Mutations at the interface of a minibinder with a bacterial group-specific protein

Target, a bacterial group-specific protein: MEYVYHMVPEKLKGEYLIPLNELKRLYPSLYGDYIQKYKDHPQRENLLTRKIPKLECLWNDVVHFLPLHPYEIYKALLEIGVNIHTNKLFYKIPISALKGQCMAIYKYSKHNWGEPNSELKECEIEFINFNEYKELKQLNTYTREYYRDEYKNGRRFGMFHLIPHVLVKGKVEVKHIEIINWSIDPVTD

Starting minibinder, 92 residues: GIKIIFSFPMGDMDVGDDDDMDFIYTMLFLLTQLPEDSPLFRALFRAFDEALDNPDLKEKMSRIMDEFFERNPDPTEDQLRALMERLIREAQ

Predicted starting complex, target first:
């Protein structure tokens, strides 16, 4: 069985994951006020209008999943010496639970590995179905080097930088999905 | 109410922003339990907005929410309303 992962609030269990842009439809006042705060983060303004090729929708119109067990990120940050929380929760979603939904993988192209948030190219998006999906087994070398460089230079940096995304149209039910802690080694059966 | 988690794109999360994201997820959950035109919504949103710029207030509100959800993993509407009123008082 292959899995995708998504962060969850530590003590709050949800029933559905929905794309951020659904906030605009459901709670337009809250969206208007909140999106101003969202834009204050560097480069997020460009994300509001960022189009996803092939899916023909916006970056914030899809649910983004991590295709790597989050322990691999935790372990890499810990080995570098970054001060990180040991308690961070993720939904562990079997890919079969997404059967019937439109799915794609966003792959960072080689020339984008140093320039994140650039305009997406068609070659970076690939439609997938649930039975073709394979989760990544380890954190790639470029992400590890990125962490070391940013930490060494005292800069803030993205923990998911240069990791592919699994993109899913529509909402995803998570009411009965297993929740894991990223600090727990998944090596056991 | 239906418990909705708004999904933020992964590329937006810096190391060290995870406490902020947990706070944001939880506050958006609480706000979405209320009508947008209610006085309680506006008071709670004001508390949320102030906490985003005030680390001490954010930390206090986070502790209150952590304690509440630990004791009440499936809270009733009345319990959620009591939590919201407490958060508003702490922000004053």
């Amino acid at each position: 069985m292959e899995y995708v992962y998504h962060m969850v609030p530590e003590k709050l269990k949800g029933e559905y994951l929905i794309p951020l842009n659904e906030l605009k439809r459901l709670y337009p006042s809250l969206y208007g006020d909140y999106i101003q705060k969202y834009k204050d983060h560097p480069q997020r303004e460009n994300l509001l209008t960022r189009k996803i090729p092939k899916l023909e929708c916006l970056w914030n119109d899809v649910v983004h999943f991590l295709p790597l067990h989050p322990y691999e990120i935790y372990k890499a940050l810990l080995e570098i010496g970054v001060n990180i929380h040991t308690n961070k929760l993720f939904y562990k979603i079997p890919i079969s639970a997404l059967k019937g939904q439109c799915m794609a993988i966003y792959k960072y192209s080689k020339h984008n590995w140093g320039e994140p948030n650039s305009e997406l190219k068609e070659c970076e998006i690939e439609f997938i179905n649930f039975n073709e999906y394979k989760e990544l087994k380890q954190l790639n070398t470029y992400t590890r080097e990125y962490y070391r460089d940013e930490y060494k230079n005292g800069r803030r940096f993205g923990m998911f930088h240069l990791i592919p995304h699994v993109l899913v149209k529509g909402k995803v039910e998570v009411k009965h999905i297993e929740i894991i802690n990223w600090s727990i080694d998944p090596v056991t059966d | 109410g239906i418990k909705i988690i708004f999904s933020f794109p992964m590329g937006d999360m810096d190391v060290g922003d995870d406490d902020d994201m947990d706070f944001i997820y939880t506050m958006l959950f609480l706000l979405t339990q209320l009508p947008e035109d209610s006085p309680l919504f506006r008071a709670l949103f004001r508390a949320f907005d102030e906490a985003l710029d005030n680390p001490d207030l954010k930390e206090k509100m986070s502790r209150i929410m952590d304690e509440f959800f630990e004791r009440n993993p499936d809270p009733t509407e009345d319990q959620l309303r009591a939590l919201m009123e407490r958060l508003i008082r702490e922000a004053q």

The binder's strand, residues 4–7, paired with the target backbone along Y16–L20. The following loop ran past target W59, F160 and F157. Binder helices 1 and 2 covered the target's helical surface around L30 and Y34, while helix 3 reached target K11 and L12. All structures and binding effects here are computed predictions, not experimental findings.

Each mutant was made from and compared with the working design, the best sequence up to that point.

1. F6Y/P9N was predicted to bind worse than the start. On the strand, F6 had rested against target I18, L23 and Y27, whereas tyrosine only grazed I18. In the loop, N9 hydrogen-bonded to target W59 and N60 but lost proline's contact with H64. The new polar bonds may not have repaid the lost packing.

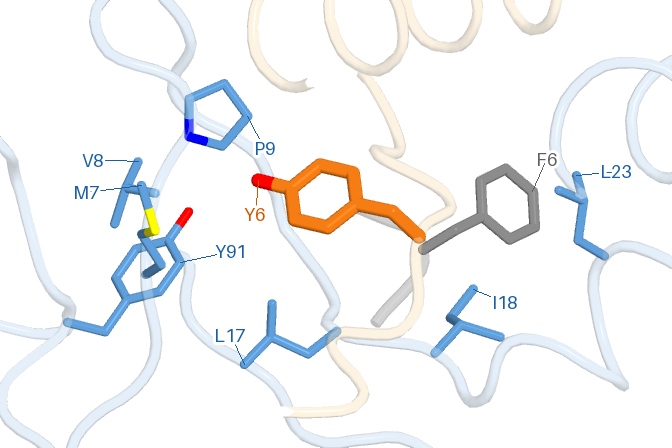
F6Y near target I18 and L23, with the old side chain gray, the new one orange and target residues blue. Dashes in these pictures mark polar contacts in a single prediction; a bond that most other predictions lack is treated as absent in the text.

2. Predicted affinity was lower for I5F/F6L/D22V/F29M. The bulkier F5 reached target L12, K13 and Y91 but left L17, and L6 lost target Y27. In helix 1, V22 gave up a hydrogen bond to the target E10 backbone, while M29 added target P9. No single cause could be isolated.

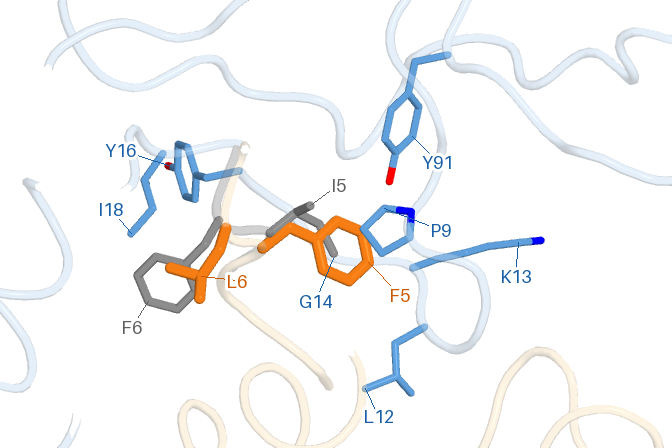
I5F/F6L near target P9, L12, I18 and Y91.

3. S7Y/M10E/D14I was inferior by the score. The binder shifted, and Y7 lost serine's backbone bonds to target I18 and L20, suggesting too little room for a ring. E10 exchanged hydrophobic contacts with target F65, L66 and F160 for hydrogen bonds to Y108 and H161. I14 added target H41 and R156.

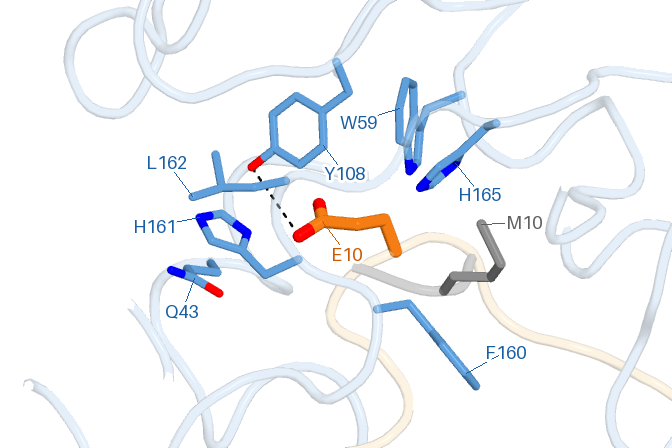
M10E near target Y108, F160, H161 and H165.

4. D12Y/D14F/T26V left predicted affinity about the same and was not kept. Y12 lay against target Y38, R44 and L47 without aspartate's hydrogen bonds and salt bridge, while F14 added target H41 and R156. Extra packing may have balanced the polar losses. V26 only brushed target L12.

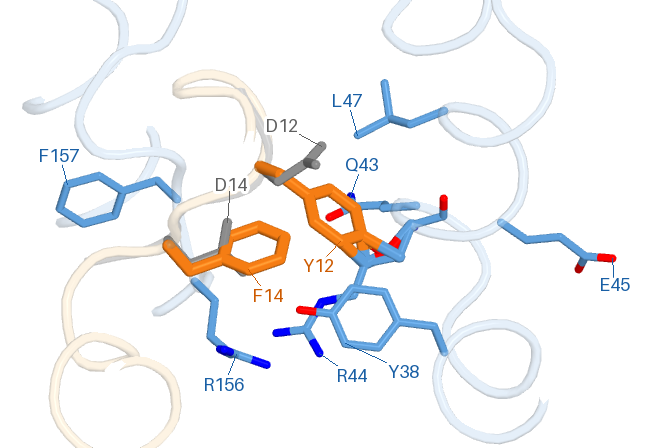
D12Y/D14F near target Y38, R44, R156 and F157.

5. The K3Y/D14I mutant had lower predicted affinity. Just before the strand, Y3 lost contact with target G14 and a backbone bond to Y16. I14 added target R156, so loosened backbone pairing seemed the likelier cause.

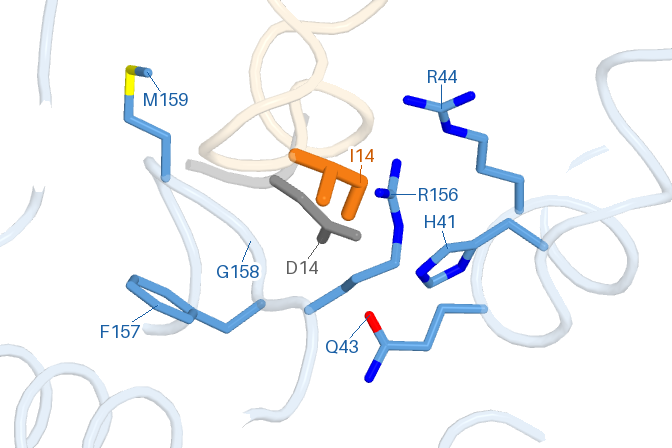
D14I near target H41, R156 and F157.

6. F6L/S7W/M13A was predicted to bind far worse. It could not be placed reliably, leaving its contacts unknown. Tryptophan may have crowded the site where S7 bonded to target H6, and alanine removed most of a side chain that had lain against target M7 and F160.

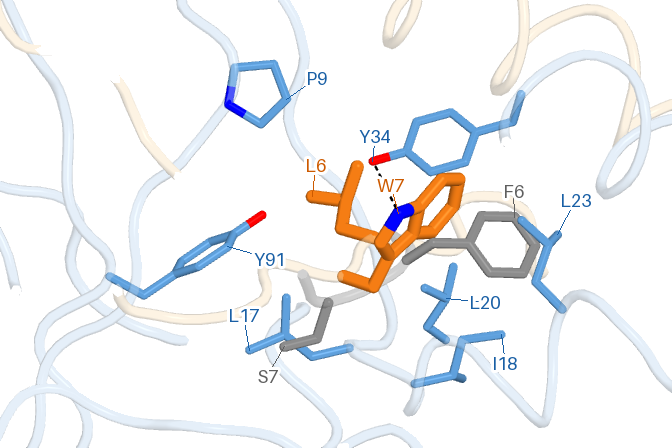
F6L/S7W with target I18, L20 and L23.

7. By the score, S7L/V15Y was inferior, and its placement was uncertain. Both mutations enlarged residues held by backbone bonds, S7 to target I18 and L20, and V15 to target F157. Crowding was plausible at either site.

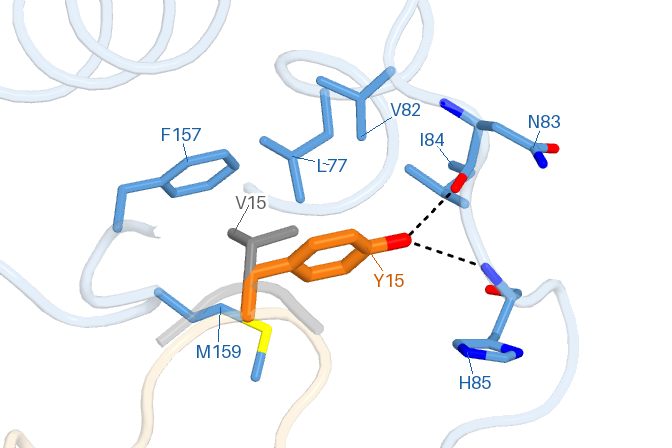
V15Y with target L77, F157 and M159.

8. Predicted binding was essentially unchanged by D12E/F45L, which was not retained. E12 had no stable partner, whereas aspartate had engaged target Y38 and R44. In helix 2, L45 only skimmed target L30 and D33, which phenylalanine had covered. The contacts did not explain why these losses were tolerated.

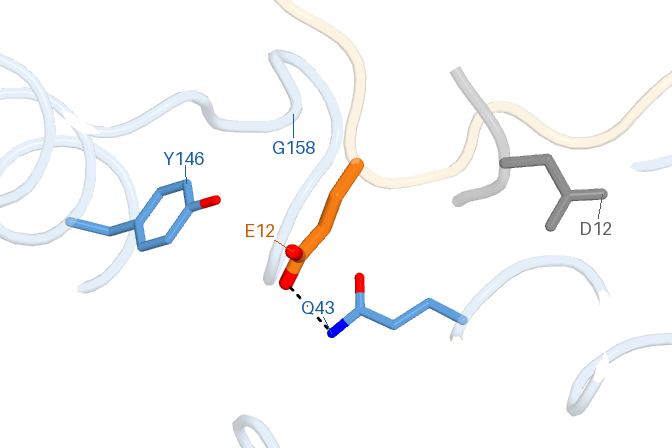
D12E with target Q43, Y146 and G158, the old binder overlaid on the new pose.

9. F8Y/L31V/E70N was roughly level by the score, so the start remained the working design. Y8 lost phenylalanine's packing against target L20, Y34 and Y38. V31 still met target L30, and N70 in helix 3 settled against target K11. Gains elsewhere, including binder F6 against target L20, may have compensated.

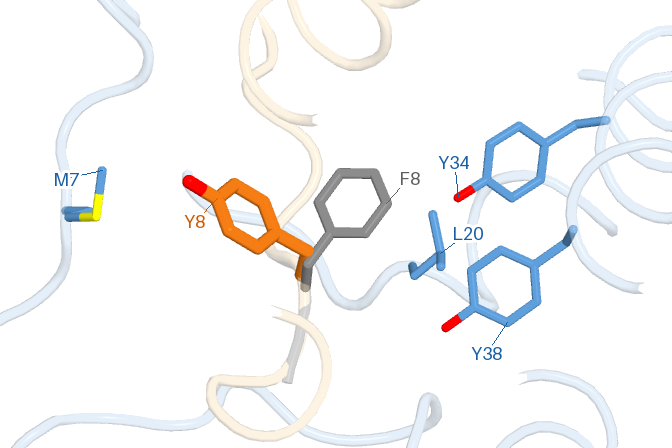
F8Y near target M7, L20, Y34 and Y38.

10. I4K/G11E/D12E was predicted to bind better and became the working design. Where glycine had offered no side chain, E11 lay against target L47 and W59, and it also made a backbone hydrogen bond to R44. E12 hydrogen-bonded to target Y34 and Y38, while binder D14 took over the R44 salt bridge. K4 kept the contact with target I18. Filling position 11 plausibly helped, though it was not tested alone.

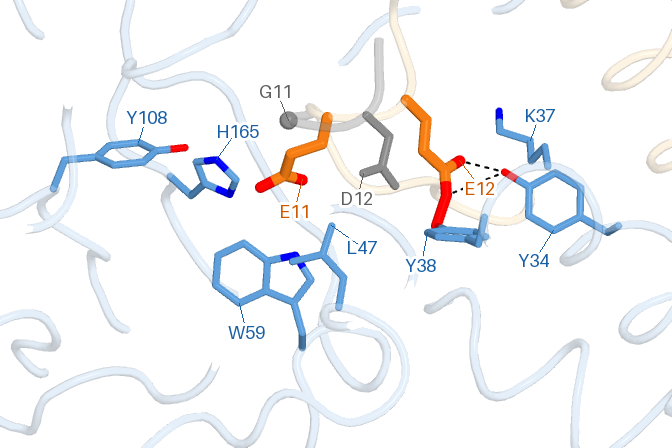
G11E/D12E near target Y34, Y38, L47 and W59.

11. Predicted affinity was far lower with F6L/D18S/F45L. L6 kept target I18 and L23 but lost E22. S18 in helix 1 forfeited the salt bridge to target K88, and L45 largely withdrew from target S29, L30 and D33. Losses at separate patches may have added up.

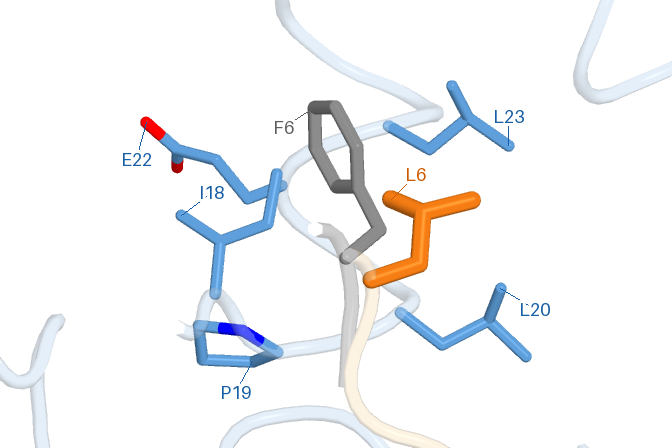
F6L near target I18, E22 and L23.

12. M10L/D14F/D22E/T26V was superior by the score and was carried forward. L10 kept target F160 and H165 but released L66. F14 spread over target R156–G158, and the R44 salt bridge passed to binder E12. In helix 1, the longer E22 bonded to the backbone of target E10 and K11 and paired with K11's charge; V26 also met that lysine. D14F and T26V had appeared in mutant 4 without net gain, so the other mutations or the new background may have mattered.

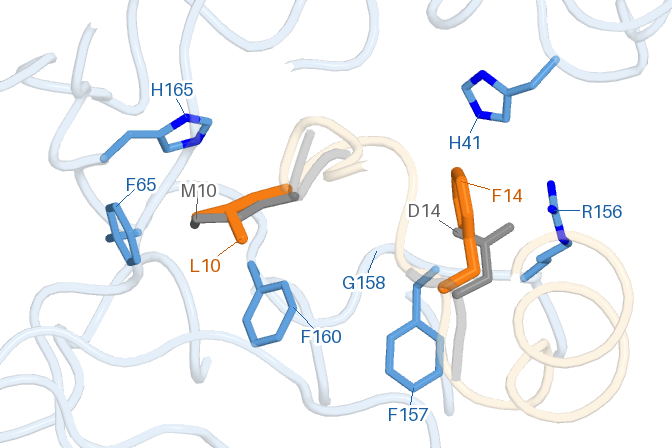
M10L/D14F near target R156, F157, F160 and H165.

13. I5F/T32Y/E36V was far inferior by the score. No dependable complex emerged to explain the result. Previously, I5 had fitted among target P9, G14, L17 and Y91, while T32 and E36 had hydrogen-bonded around target Y27–L30. Added bulk or the missing carboxylate could have disrupted these sites.

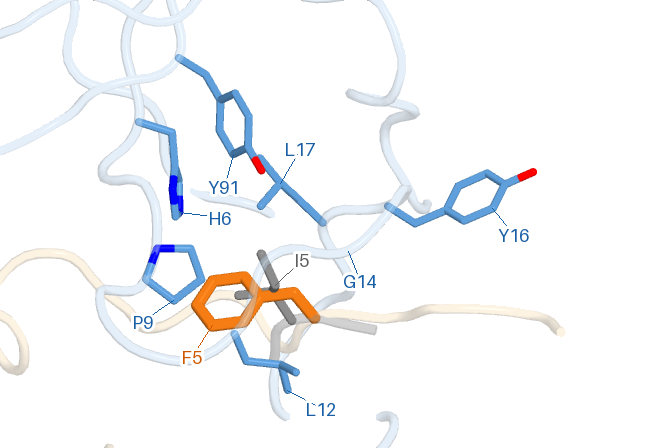
I5F with target P9, L17 and Y91.

14. F8P/L10M/E11D/F14I was predicted to bind worse. M10 regained target F65 and L66, but P8 drew back from target L20, the shorter D11 lost the salt bridge to target R50, and I14 lost target G158. Proline may also have constrained the loop unfavorably.

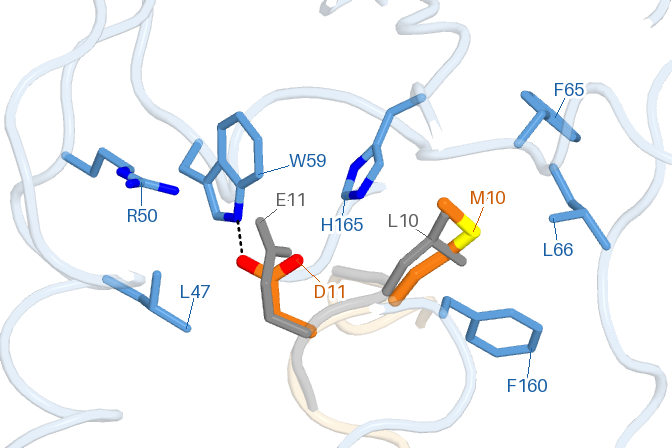
L10M/E11D near target R50, W59, F65 and L66.

15. For E11D/F45L, predicted affinity was far lower. D11 kept a hydrogen bond to target W59 but again missed R50, suggesting that glutamate's reach mattered. L45 retained target L30 while losing D33 and Y34. Because mutant 8 had tolerated F45L, any cost from it probably depended on context.

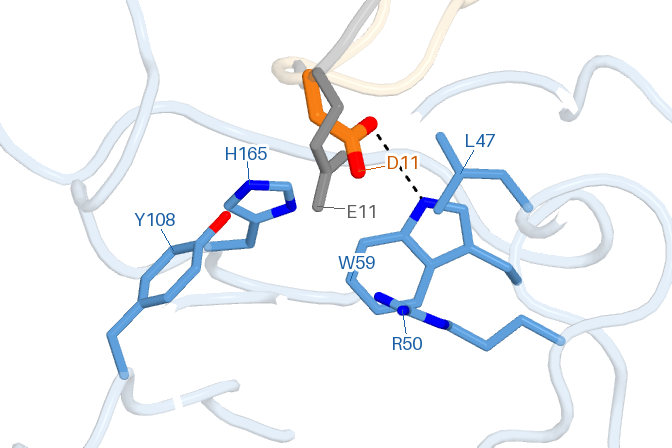
E11D near target L47, R50 and W59.

16. F14I/E22G/D49P proved inferior by the score. I14 traded target G158 for H41, and G22 lost nearly all of glutamate's interactions with target P9–K11. Position 49 had no persistent partner before or after, but proline there, like glycine at 22, could have destabilized a helix.

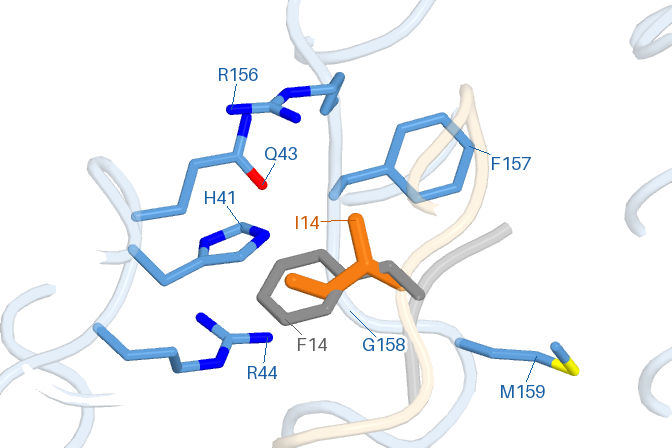
F14I near target H41, R156, F157 and G158.

17. F14W/D20L had higher predicted affinity and became the working design. The larger W14 ring kept target R156–G158 and extended to H41 and P42. In helix 1, L20 met target Y38, where aspartate had made no lasting contact. Both added nonpolar packing, and either could account for the gain.

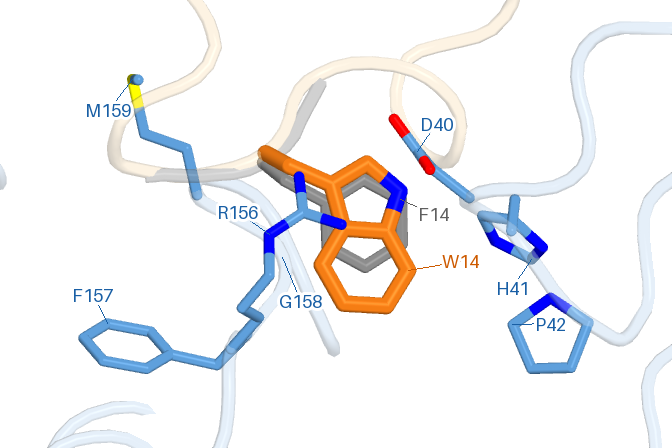
F14W near target H41, P42, R156 and F157.

18. The F6Y/L28M mutant was predicted to bind worse. Y6 added target E22, and M28 in helix 1 exchanged target L30 for Y34. Elsewhere, binder S7 lost its backbone bond to target L20 and binder E11 its salt bridge to target R50, suggesting a disturbed fit along the strand and loop.

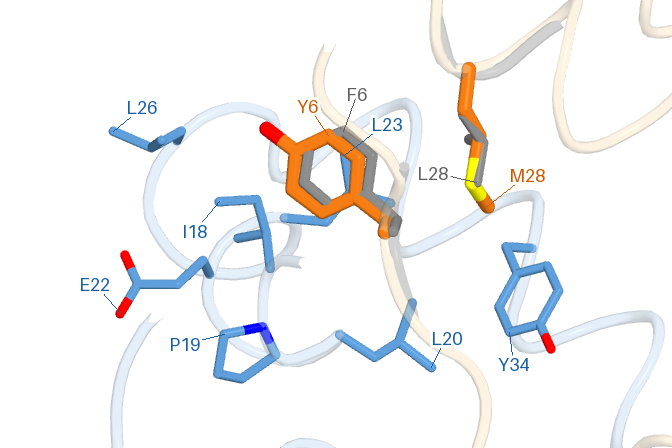
F6Y/L28M near target I18, E22, L23 and Y34.

The best design was mutant 17, carrying I4K/M10L/G11E/D12E/D14W/D20L/D22E/T26V. It was predicted to bind far better than the start, with a confidently modelled interface.

Final sequence: GIKKIFSFPLEEMWVGDDDLMEFIYVMLFLLTQLPEDSPLFRALFRAFDEALDNPDLKEKMSRIMDEFFERNPDPTEDQLRALMERLIREAQ

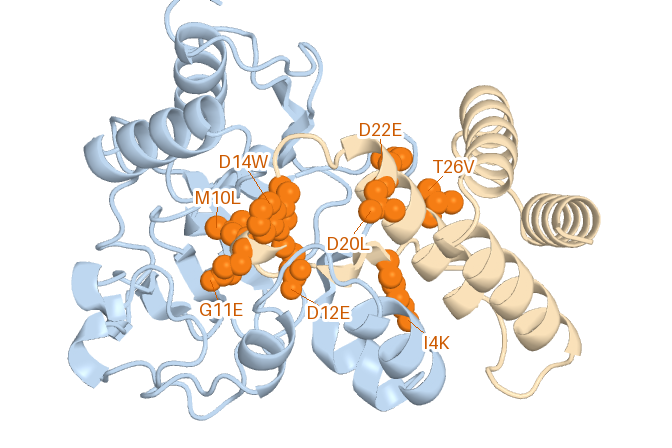
The final complex, with the target pale blue, the binder pale orange and side chains differing from the start as orange spheres.

Against this target, the predictions favored a strand paired with target Y16–L20, carrying hydrophobic I5 and F6 and a small S7. In the binder loop, they favored nonpolar residues at 10, 13 and 15, glutamates at 11 and 12 to reach target R50 and R44, and a large aromatic at 14 spanning target H41 and F157. The preferred helices placed acidic D18 by target K88, leucine at 20 against target Y38, glutamate at 22 along the target E10–K11 backbone, and F45 over target L30.

The predictions argued against bulk at binder positions 5 and 7, tyrosine or leucine at 6, aspartate at 11, isoleucine at 14, and removal of the acid at 22. These preferences are inferences, since every mutation was tested together with others.